The target is succinate dehydrogenase from Rhodobacterales: MLRALAIGLTAVSLSGCVTDGIVQDTSREAAKRVVTPIVVDKFPGGNTEAYSNCIIDNATTDEIFSLAKAAVTGVDQSTVNTVVTISTRGDTLKCFLKAELGSVTG

The starting nanobody, numbered sequentially along its chain: QVQLVESGGGSAQPGGSLRLSCAVSGSLSILLALGWFRQAPGKQRELVARIRVIDDSTNYADSVKGRFTISRDNGWNTVYLQSNSLKPEDSAVYYCNVEESPTVLSRSYDYWGQGTQVTVSS

Backbone model:
């Protein structure tokens, strides 16, 4: 009688560990998953990945928590307003400009 | 899609002050600059003050330097014009202006409010 049953039982926990790690990512990773679709909608023609990173990098701690919470509670107008607020910061615009002027050779 | 709502206009005595406000709402892409222009009867619209979002640098018409101050709130997309030491020549319709672009390198577009009257008695 093989002990293959132990391998079968742990397959879910192996997937669970990877899935749990992704779900339990830092608040920044959850916030980025919320921000990315908003960036696609609000900034057509921009580099979506870079602009998303720029917004996350220039968000306050409270804003990161608010955005991360929306991954669970759902995106609403206050979520979109938070992204717009961050995107109107000078440091966020500098980040956008650097991304647009930066070479894809990096 | 962008809405600009001015407030704070009205009448003033020479040497007086007014504070103009402009609330920017609607669907924005990249906000590059906010500003105030004015147009007196029979004249072309002229720049009064501009603030650039990237570094909050400002530019003023020579006729208002030292008397007018442009500022903005933290990203509620509100721009202010504090207008001190008002003169009869400052009488005009004042227009809020927003410059936005799809990306920081794209051609920008200007949006305008409906204007608010400022009248300084002589």
């Amino acid at each position: 009688m093989l002990r293959a049953l132990a391998i079968g039982l742990t397959a879910v926990s192996l997937s669970g560990c990877v899935t749990d790690g992704i779900v339990q990512d830092t608040s920044r990773e959850a916030a980025k998953r919320v921000v990315t679709p908003i960036v696609v909608d609000k900034f057509p023609g921009g580099n979506t990945e870079a602009y998303s990173n720029c917004i996350i990098d220039n968000a306050t701690t409270d804003e990161i928590f608010s955005l991360a919470k929306a991954a669970v509670t759902g995106v609403d107008q206050s979520t979109v307003n938070t992204v717009v607020t961050i995107s109107t910061r000078g440091d966020t615009l500098k980040c956008f400009l650097k991304a647009e002027l930066g070479s894809v050779t990096g | 899609q962008v809405q600009l709502v001015e407030s704070g206009g009205g009448s003033a005595q020479p040497g007086g002050s007014l504070r103009l406000s402009c609330a920017v709402s609607g669907s924005l892409s990249i906000l590059l600059a906010l500003g105030w222009f004015r147009q007196a009867p029979g004249k072309q619209r002229e720049l009064v003050a501009r603030i650039r979002v990237i570094d909050d640098s400002t530019n003023y018409a020579d006729s208002v330097k030292g008397r007018f101050t442009i500022s903005r709130d933290n990203g509620w997309n509100t721009v202010y014009l504090q207008s001190n030491s008002l003169k009869p020549e400052d009488s005009a319709v004042y227009y809020c202006n927003v410059e936005e672009s799809p990306t920081v390198l794209s051609r920008s577009y200007d949006y305008w409010g409906q204007g608010t009257q400022v009248t300084v008695s002589s």

However plausible they look, the structures and binding effects here are computed rather than measured.

The first mutant puts asparagine in place of the binder's Ile30, in CDR1, and tyrosine in place of Val104, in CDR3. Ile30 rests against the target's Phe43, Leu93 and Phe96, and Val104 against its Phe96, Leu97 and Glu100. The pair comes out behind the starting design in the prediction, with no reliable pose. Polarity at 30 or bulk at 104 could each disturb this largely hydrophobic surface.

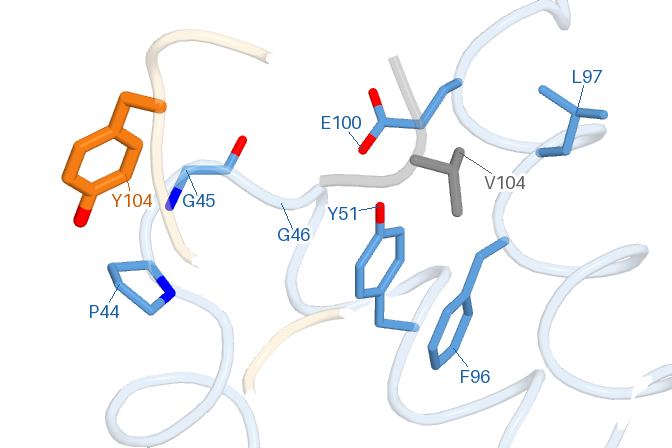
Tyrosine in place of Val104, overlaid on the earlier pose near the target's Phe96, Leu97 and Glu100, with the old side chain gray, the new one orange and target residues blue. In every panel, a dashed line is a polar contact in that particular model; the discussion ignores those that don't recur across predictions.

The starting design stays as the template, the design on which changes are made. Proline in place of Ile30 alters that same hydrophobic contact alone, and the mutant underperforms in silico. Its placement is uncertain, but proline probably reaches less far than isoleucine and constrains the loop.

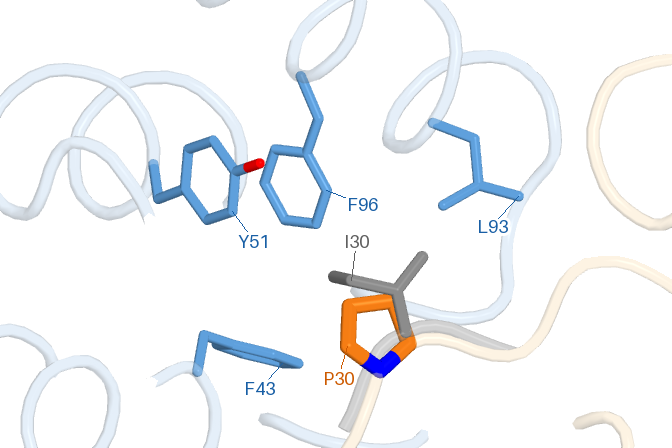
Proline in place of Ile30, overlaid near the target's Phe43, Leu93 and Phe96.

With glutamate in place of Ile30, a charge replaces the side chain facing that cluster. This mutant is predicted to bind more weakly and finds no convincing pose. Burying a carboxylate among phenylalanines and leucine is likely costly.

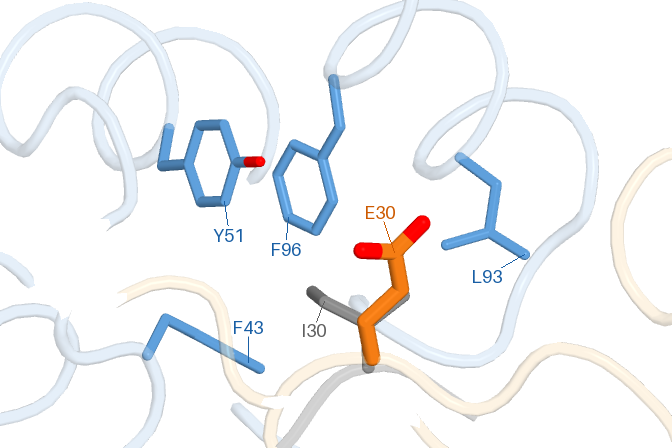
Glutamate in place of Ile30, overlaid near the target's Phe43, Leu93 and Phe96.

Next, leucine in place of Ser29 accompanies tyrosine in place of Ile54. Ser29 hydrogen-bonds to the backbone of the target's Lys42, while Ile54, in CDR2, lies against its Leu93 and Lys94. The mutant comes out behind in the prediction, without a dependable pose. Leucine's side chain cannot donate that bond, and tyrosine may be too large, but the effects cannot be separated.

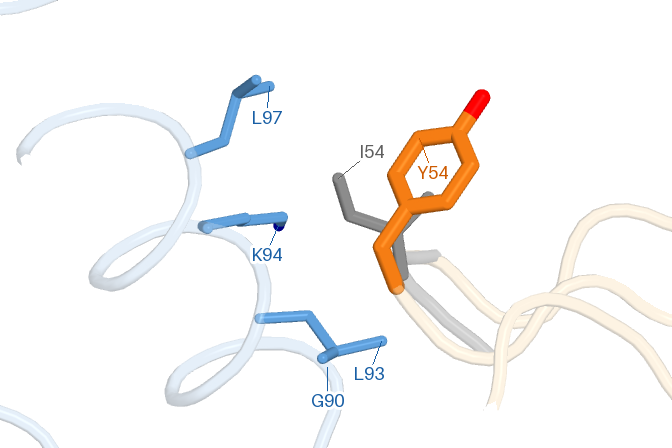
Tyrosine in place of Ile54, overlaid near the target's Leu93 and Lys94.

Proline in place of Ser29 changes only the residue bonded to the target's Lys42. Weaker binding is predicted, and the docking is uncertain. Proline has neither a side-chain donor nor a backbone NH, which may leave CDR1 poorly anchored.

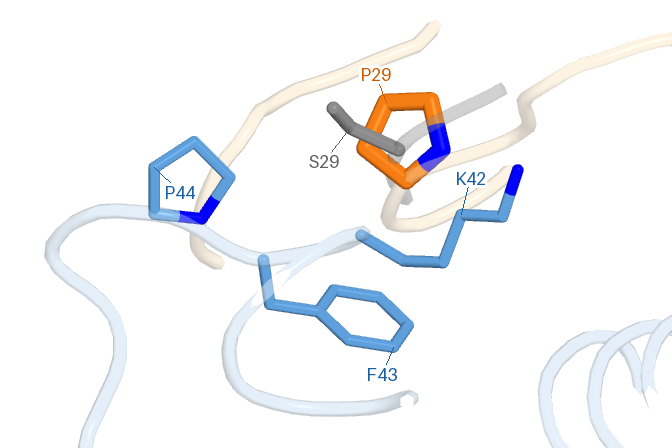
Proline in place of Ser29, beside the target's Lys42, Phe43 and Pro44.

Asparagine in place of Ser27, which grazes the target's Lys42, is paired with aspartate in place of Val53, which sits on its Leu93. The mutant underperforms in silico and has no trustworthy pose. A charge against leucine is the likelier culprit, though neither change is tested alone.

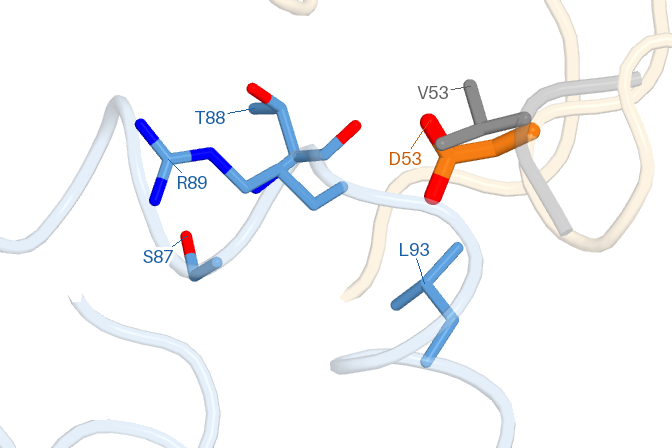
Aspartate in place of Val53, overlaid near the target's Thr88 and Leu93.

Valine in place of Ile54 trims a carbon from the side chain touching the target's Leu93 and Lys94. The prediction puts it behind the template, with its position unresolved. Hydrophobic character alone seems insufficient here, and reach may matter too.

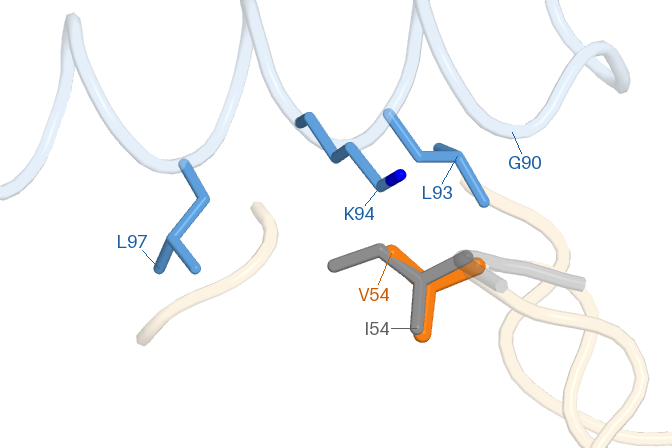
Valine in place of Ile54, beside the target's Leu93 and Lys94.

In CDR1, isoleucine in place of Leu28 comes with arginine in place of Ser29. Leu28 only brushes the target's Lys42, the residue to which Ser29 bonds. This mutant outperforms the template in silico and replaces it. Ile28 lightly touches the target's Lys42 and Val84, and Arg29 trades the hydrogen bond for packing on Phe43, while the binder's Leu105 loses contact with the target's Leu101. Arginine's long chain may cover the aromatic ring well, but the credit belongs to the pair.

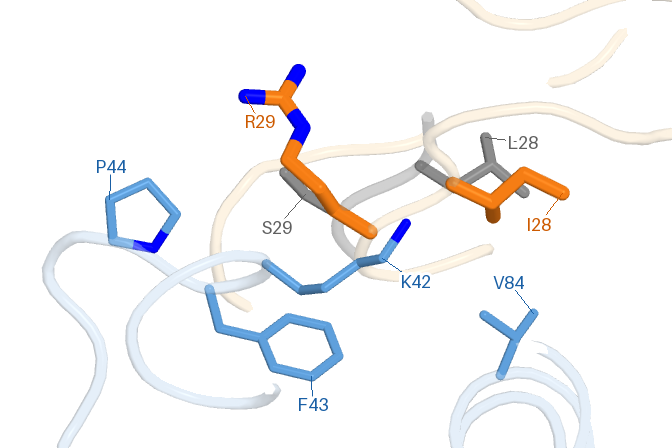
Isoleucine in place of Leu28 and arginine in place of Ser29, beside the target's Lys42, Phe43 and Val84.

Leucine in place of Ile54 is then combined with valine in place of Pro102. Ile54 lies on the target's Leu93 and Lys94, and Pro102, in CDR3, skims its Lys42, Phe43 and Pro44. The mutant is predicted to bind much more tightly and becomes the template. Leu54 keeps the same partners, while Val102 settles against Phe43 and Pro44. CDR1 also gains hydrogen bonds, from the Ile28 backbone to the target's Lys42 and from Arg29 to the backbone of Asp41 and Lys42. Both loops may now sit better around this stretch of the target, although neither change is isolated.

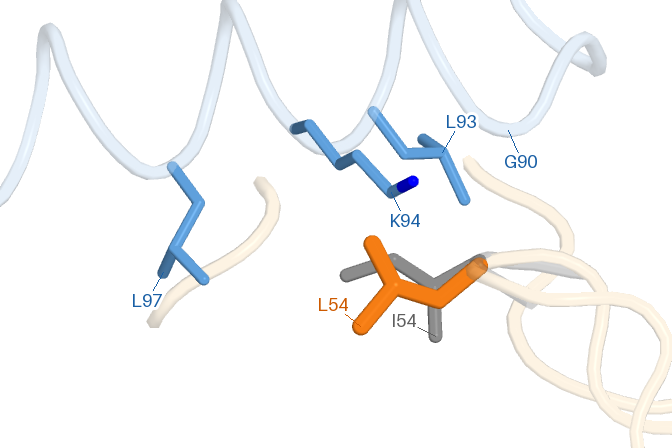
Leucine in place of Ile54, beside the target's Leu93 and Lys94.

Another mutant carries leucine in place of the binder's Val104 and methionine in place of Leu105. In the template, Val104 contacts the target's Phe96, Leu97 and Glu100 and bonds through its backbone to Tyr51, while Leu105 covers Leu97, Glu100 and, once again, Leu101. The pair comes out far behind in the prediction. Leu104 retains only Phe96 and Leu97, and Met105 merely skims Glu100 and Leu101. Although Arg29 gains packing on the target's Lys42, its bond to Asp41 is lost, as are Ile28's bond to Lys42 and the contact of the binder's Thr103 with Phe43. The longer side chains may shift CDR3 enough to unsettle CDR1.

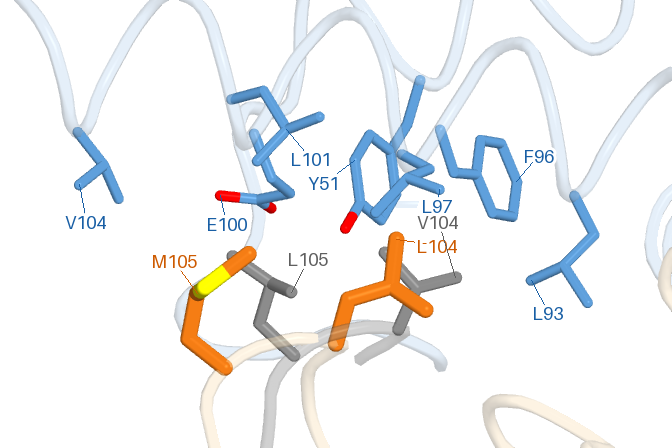
Leucine in place of the binder's Val104 and methionine in place of Leu105, beside the target's Tyr51, Phe96, Leu97, Glu100 and Leu101.

Tyrosine in place of Ile28 enlarges a residue that leans on the target's Val84 and bonds through its backbone to Lys42. It comes out ahead in the prediction and is carried forward. Tyr28 keeps both interactions, while the binder's Leu31 loses the target's Thr88 and Leu105 loses Leu101. The contacts do not explain the gain, though a broad ring might cover Val84 better.

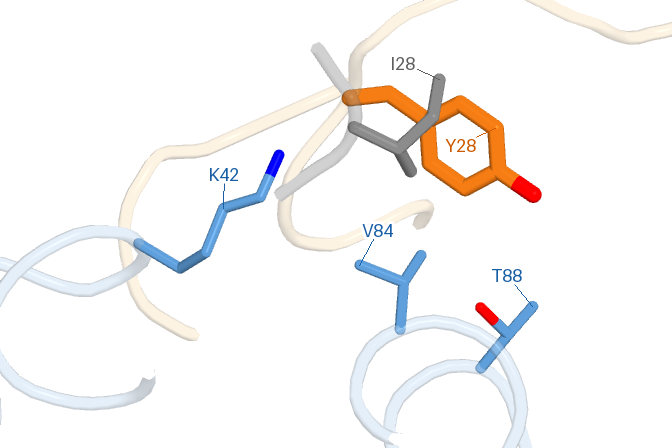
Tyrosine in place of Ile28, beside the target's Lys42, Val84 and Thr88.

Tyrosine in place of Ile30 joins valine in place of Leu105. The old residues touch the target's Phe43, Leu93 and Phe96, and its Leu97 and Glu100, respectively. The mutant underperforms badly in silico, and no clear pose emerges. The ring could crowd the cluster, or valine could fall short of the helix.

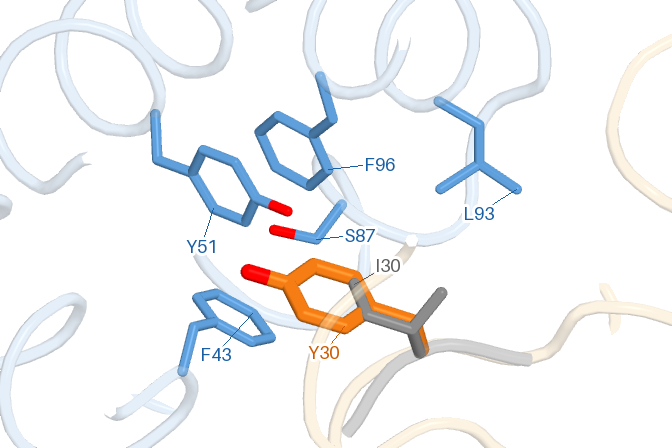
Tyrosine in place of Ile30, overlaid near the target's Phe43, Leu93 and Phe96.

Alanine in place of Tyr28 and tryptophan in place of Val53 alter the contacts with the target's Val84 and Leu93, respectively. Far weaker binding is predicted, with no credible placement. One change removes packing surface and the other adds considerable bulk, so either might be responsible.

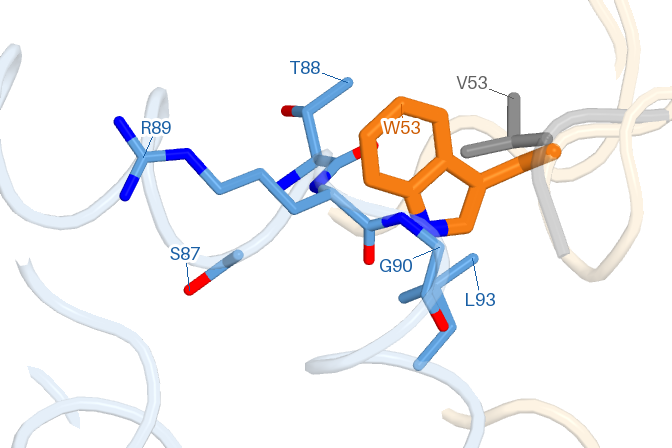
Tryptophan in place of Val53, overlaid near the target's Thr88 and Leu93.

Leucine in place of Tyr28 restores the original residue at the position that contacts the target's Lys42 and Val84. The mutant falls well behind in the prediction. Leu28 only grazes those residues and lacks the backbone hydrogen bond, while Arg29 leaves the target's Phe43 and Leu105 leaves Leu97. Since isoleucine and tyrosine can both support that bond, side-chain shape probably helps position the loop.

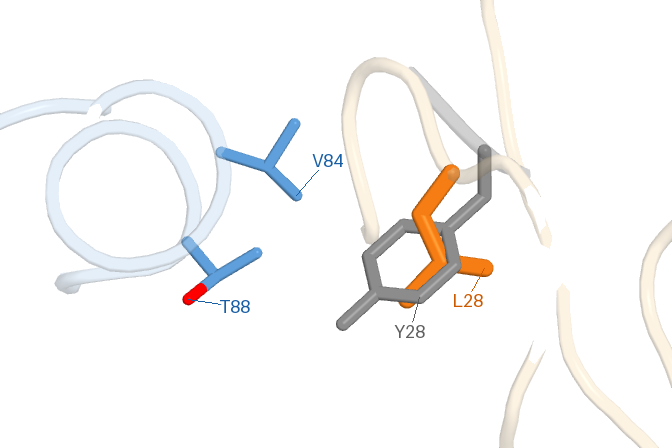
Leucine in place of Tyr28, beside the target's Val84 and Thr88.

Lysine in place of Arg29 is tried with isoleucine in place of Leu105. Arg29 bonds to the backbone of the target's Asp41 and Lys42 and packs against Lys42 and Phe43, while Leu105 rests on Leu97 and Glu100. The mutant is predicted to bind much more weakly, and its pose is unreliable. Lysine keeps the charge but lacks arginine's flat, multi-donor head, which may matter, as may isoleucine's different branching.

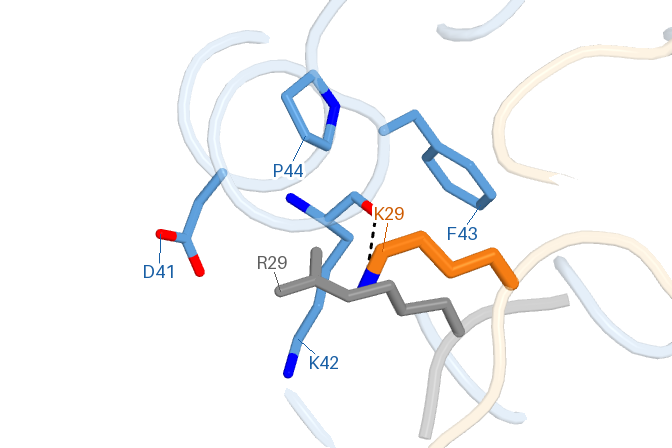
Lysine in place of Arg29, beside the target's Asp41, Lys42 and Phe43.

Tryptophan in place of Ile30 and phenylalanine in place of Val102 enlarge two residues that share the target's Phe43, with Ile30 also touching Leu93 and Phe96, and Val102 touching Pro44. In silico the pair underperforms by a wide margin and cannot be placed with confidence. There is probably too little room for both rings.

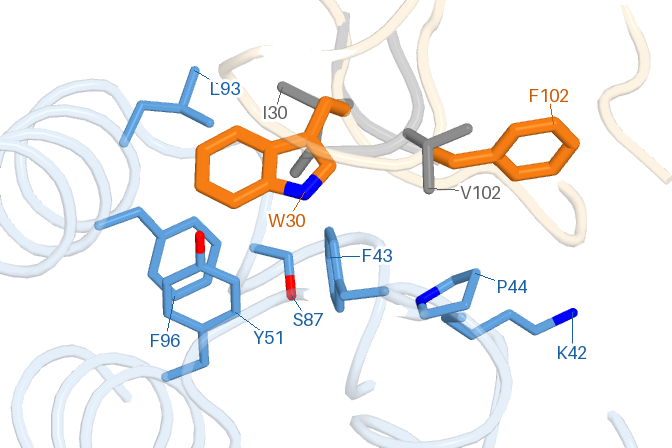
Tryptophan in place of Ile30 and phenylalanine in place of Val102, overlaid near the target's Phe43, Pro44, Leu93 and Phe96.

Methionine in place of Leu105, on its own, changes the residue lying on the target's Leu97 and Glu100. It comes out behind in the prediction. Met105 keeps Glu100 and reaches Leu101 but gives up Leu97, which suggests that leucine's branched tip suits this part of the helix better.

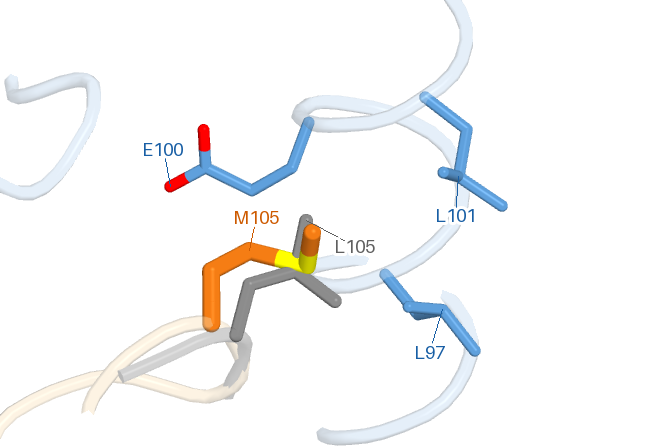
Methionine in place of Leu105, beside the target's Leu97, Glu100 and Leu101.

The best design carries Tyr28, Arg29, Leu54 and Val102. It has a confidently modelled interface and is predicted to bind much more tightly than the starting nanobody.

Its sequence is: QVQLVESGGGSAQPGGSLRLSCAVSGSYRILLALGWFRQAPGKQRELVARIRVLDDSTNYADSVKGRFTISRDNGWNTVYLQSNSLKPEDSAVYYCNVEESVTVLSRSYDYWGQGTQVTVSS

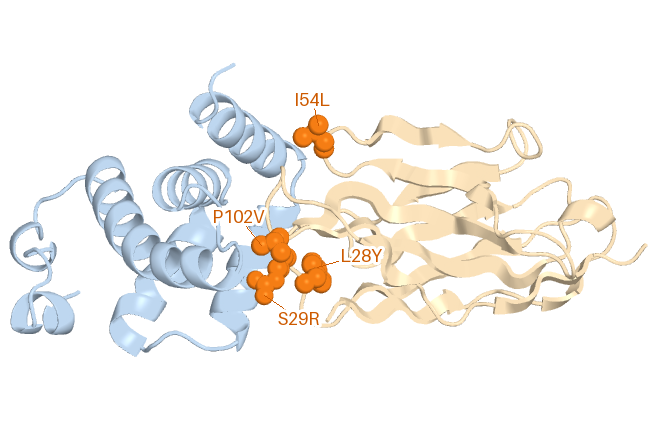
The final complex, with the target pale blue, the binder pale orange and the side chains that differ from the start as orange spheres.

Against this target, the predictions favor fitted aliphatic side chains on the hydrophobic surface, with hydrogen bonds along its edge. The binder's Ile30 meets the target's Phe43, Leu93 and Phe96, and no mutant replacing it does as well. Val53 and Leu54 cover the target's Leu93, Val102 sits on Phe43 and Pro44, and Val104 and Leu105 follow the helix from Phe96 to Glu100. At the edge, the predictions favor tyrosine at binder position 28, against the target's Val84, and arginine at 29, bonding to the backbone of Asp41 and Lys42.

They disfavor charge or proline at binder position 30, proline at 29, leucine at 28, valine at 54 and methionine at 105. Large rings at 30, 53, 54, 102 and 104 also look unpromising, as does aspartate at 53, although that evidence comes only from paired changes.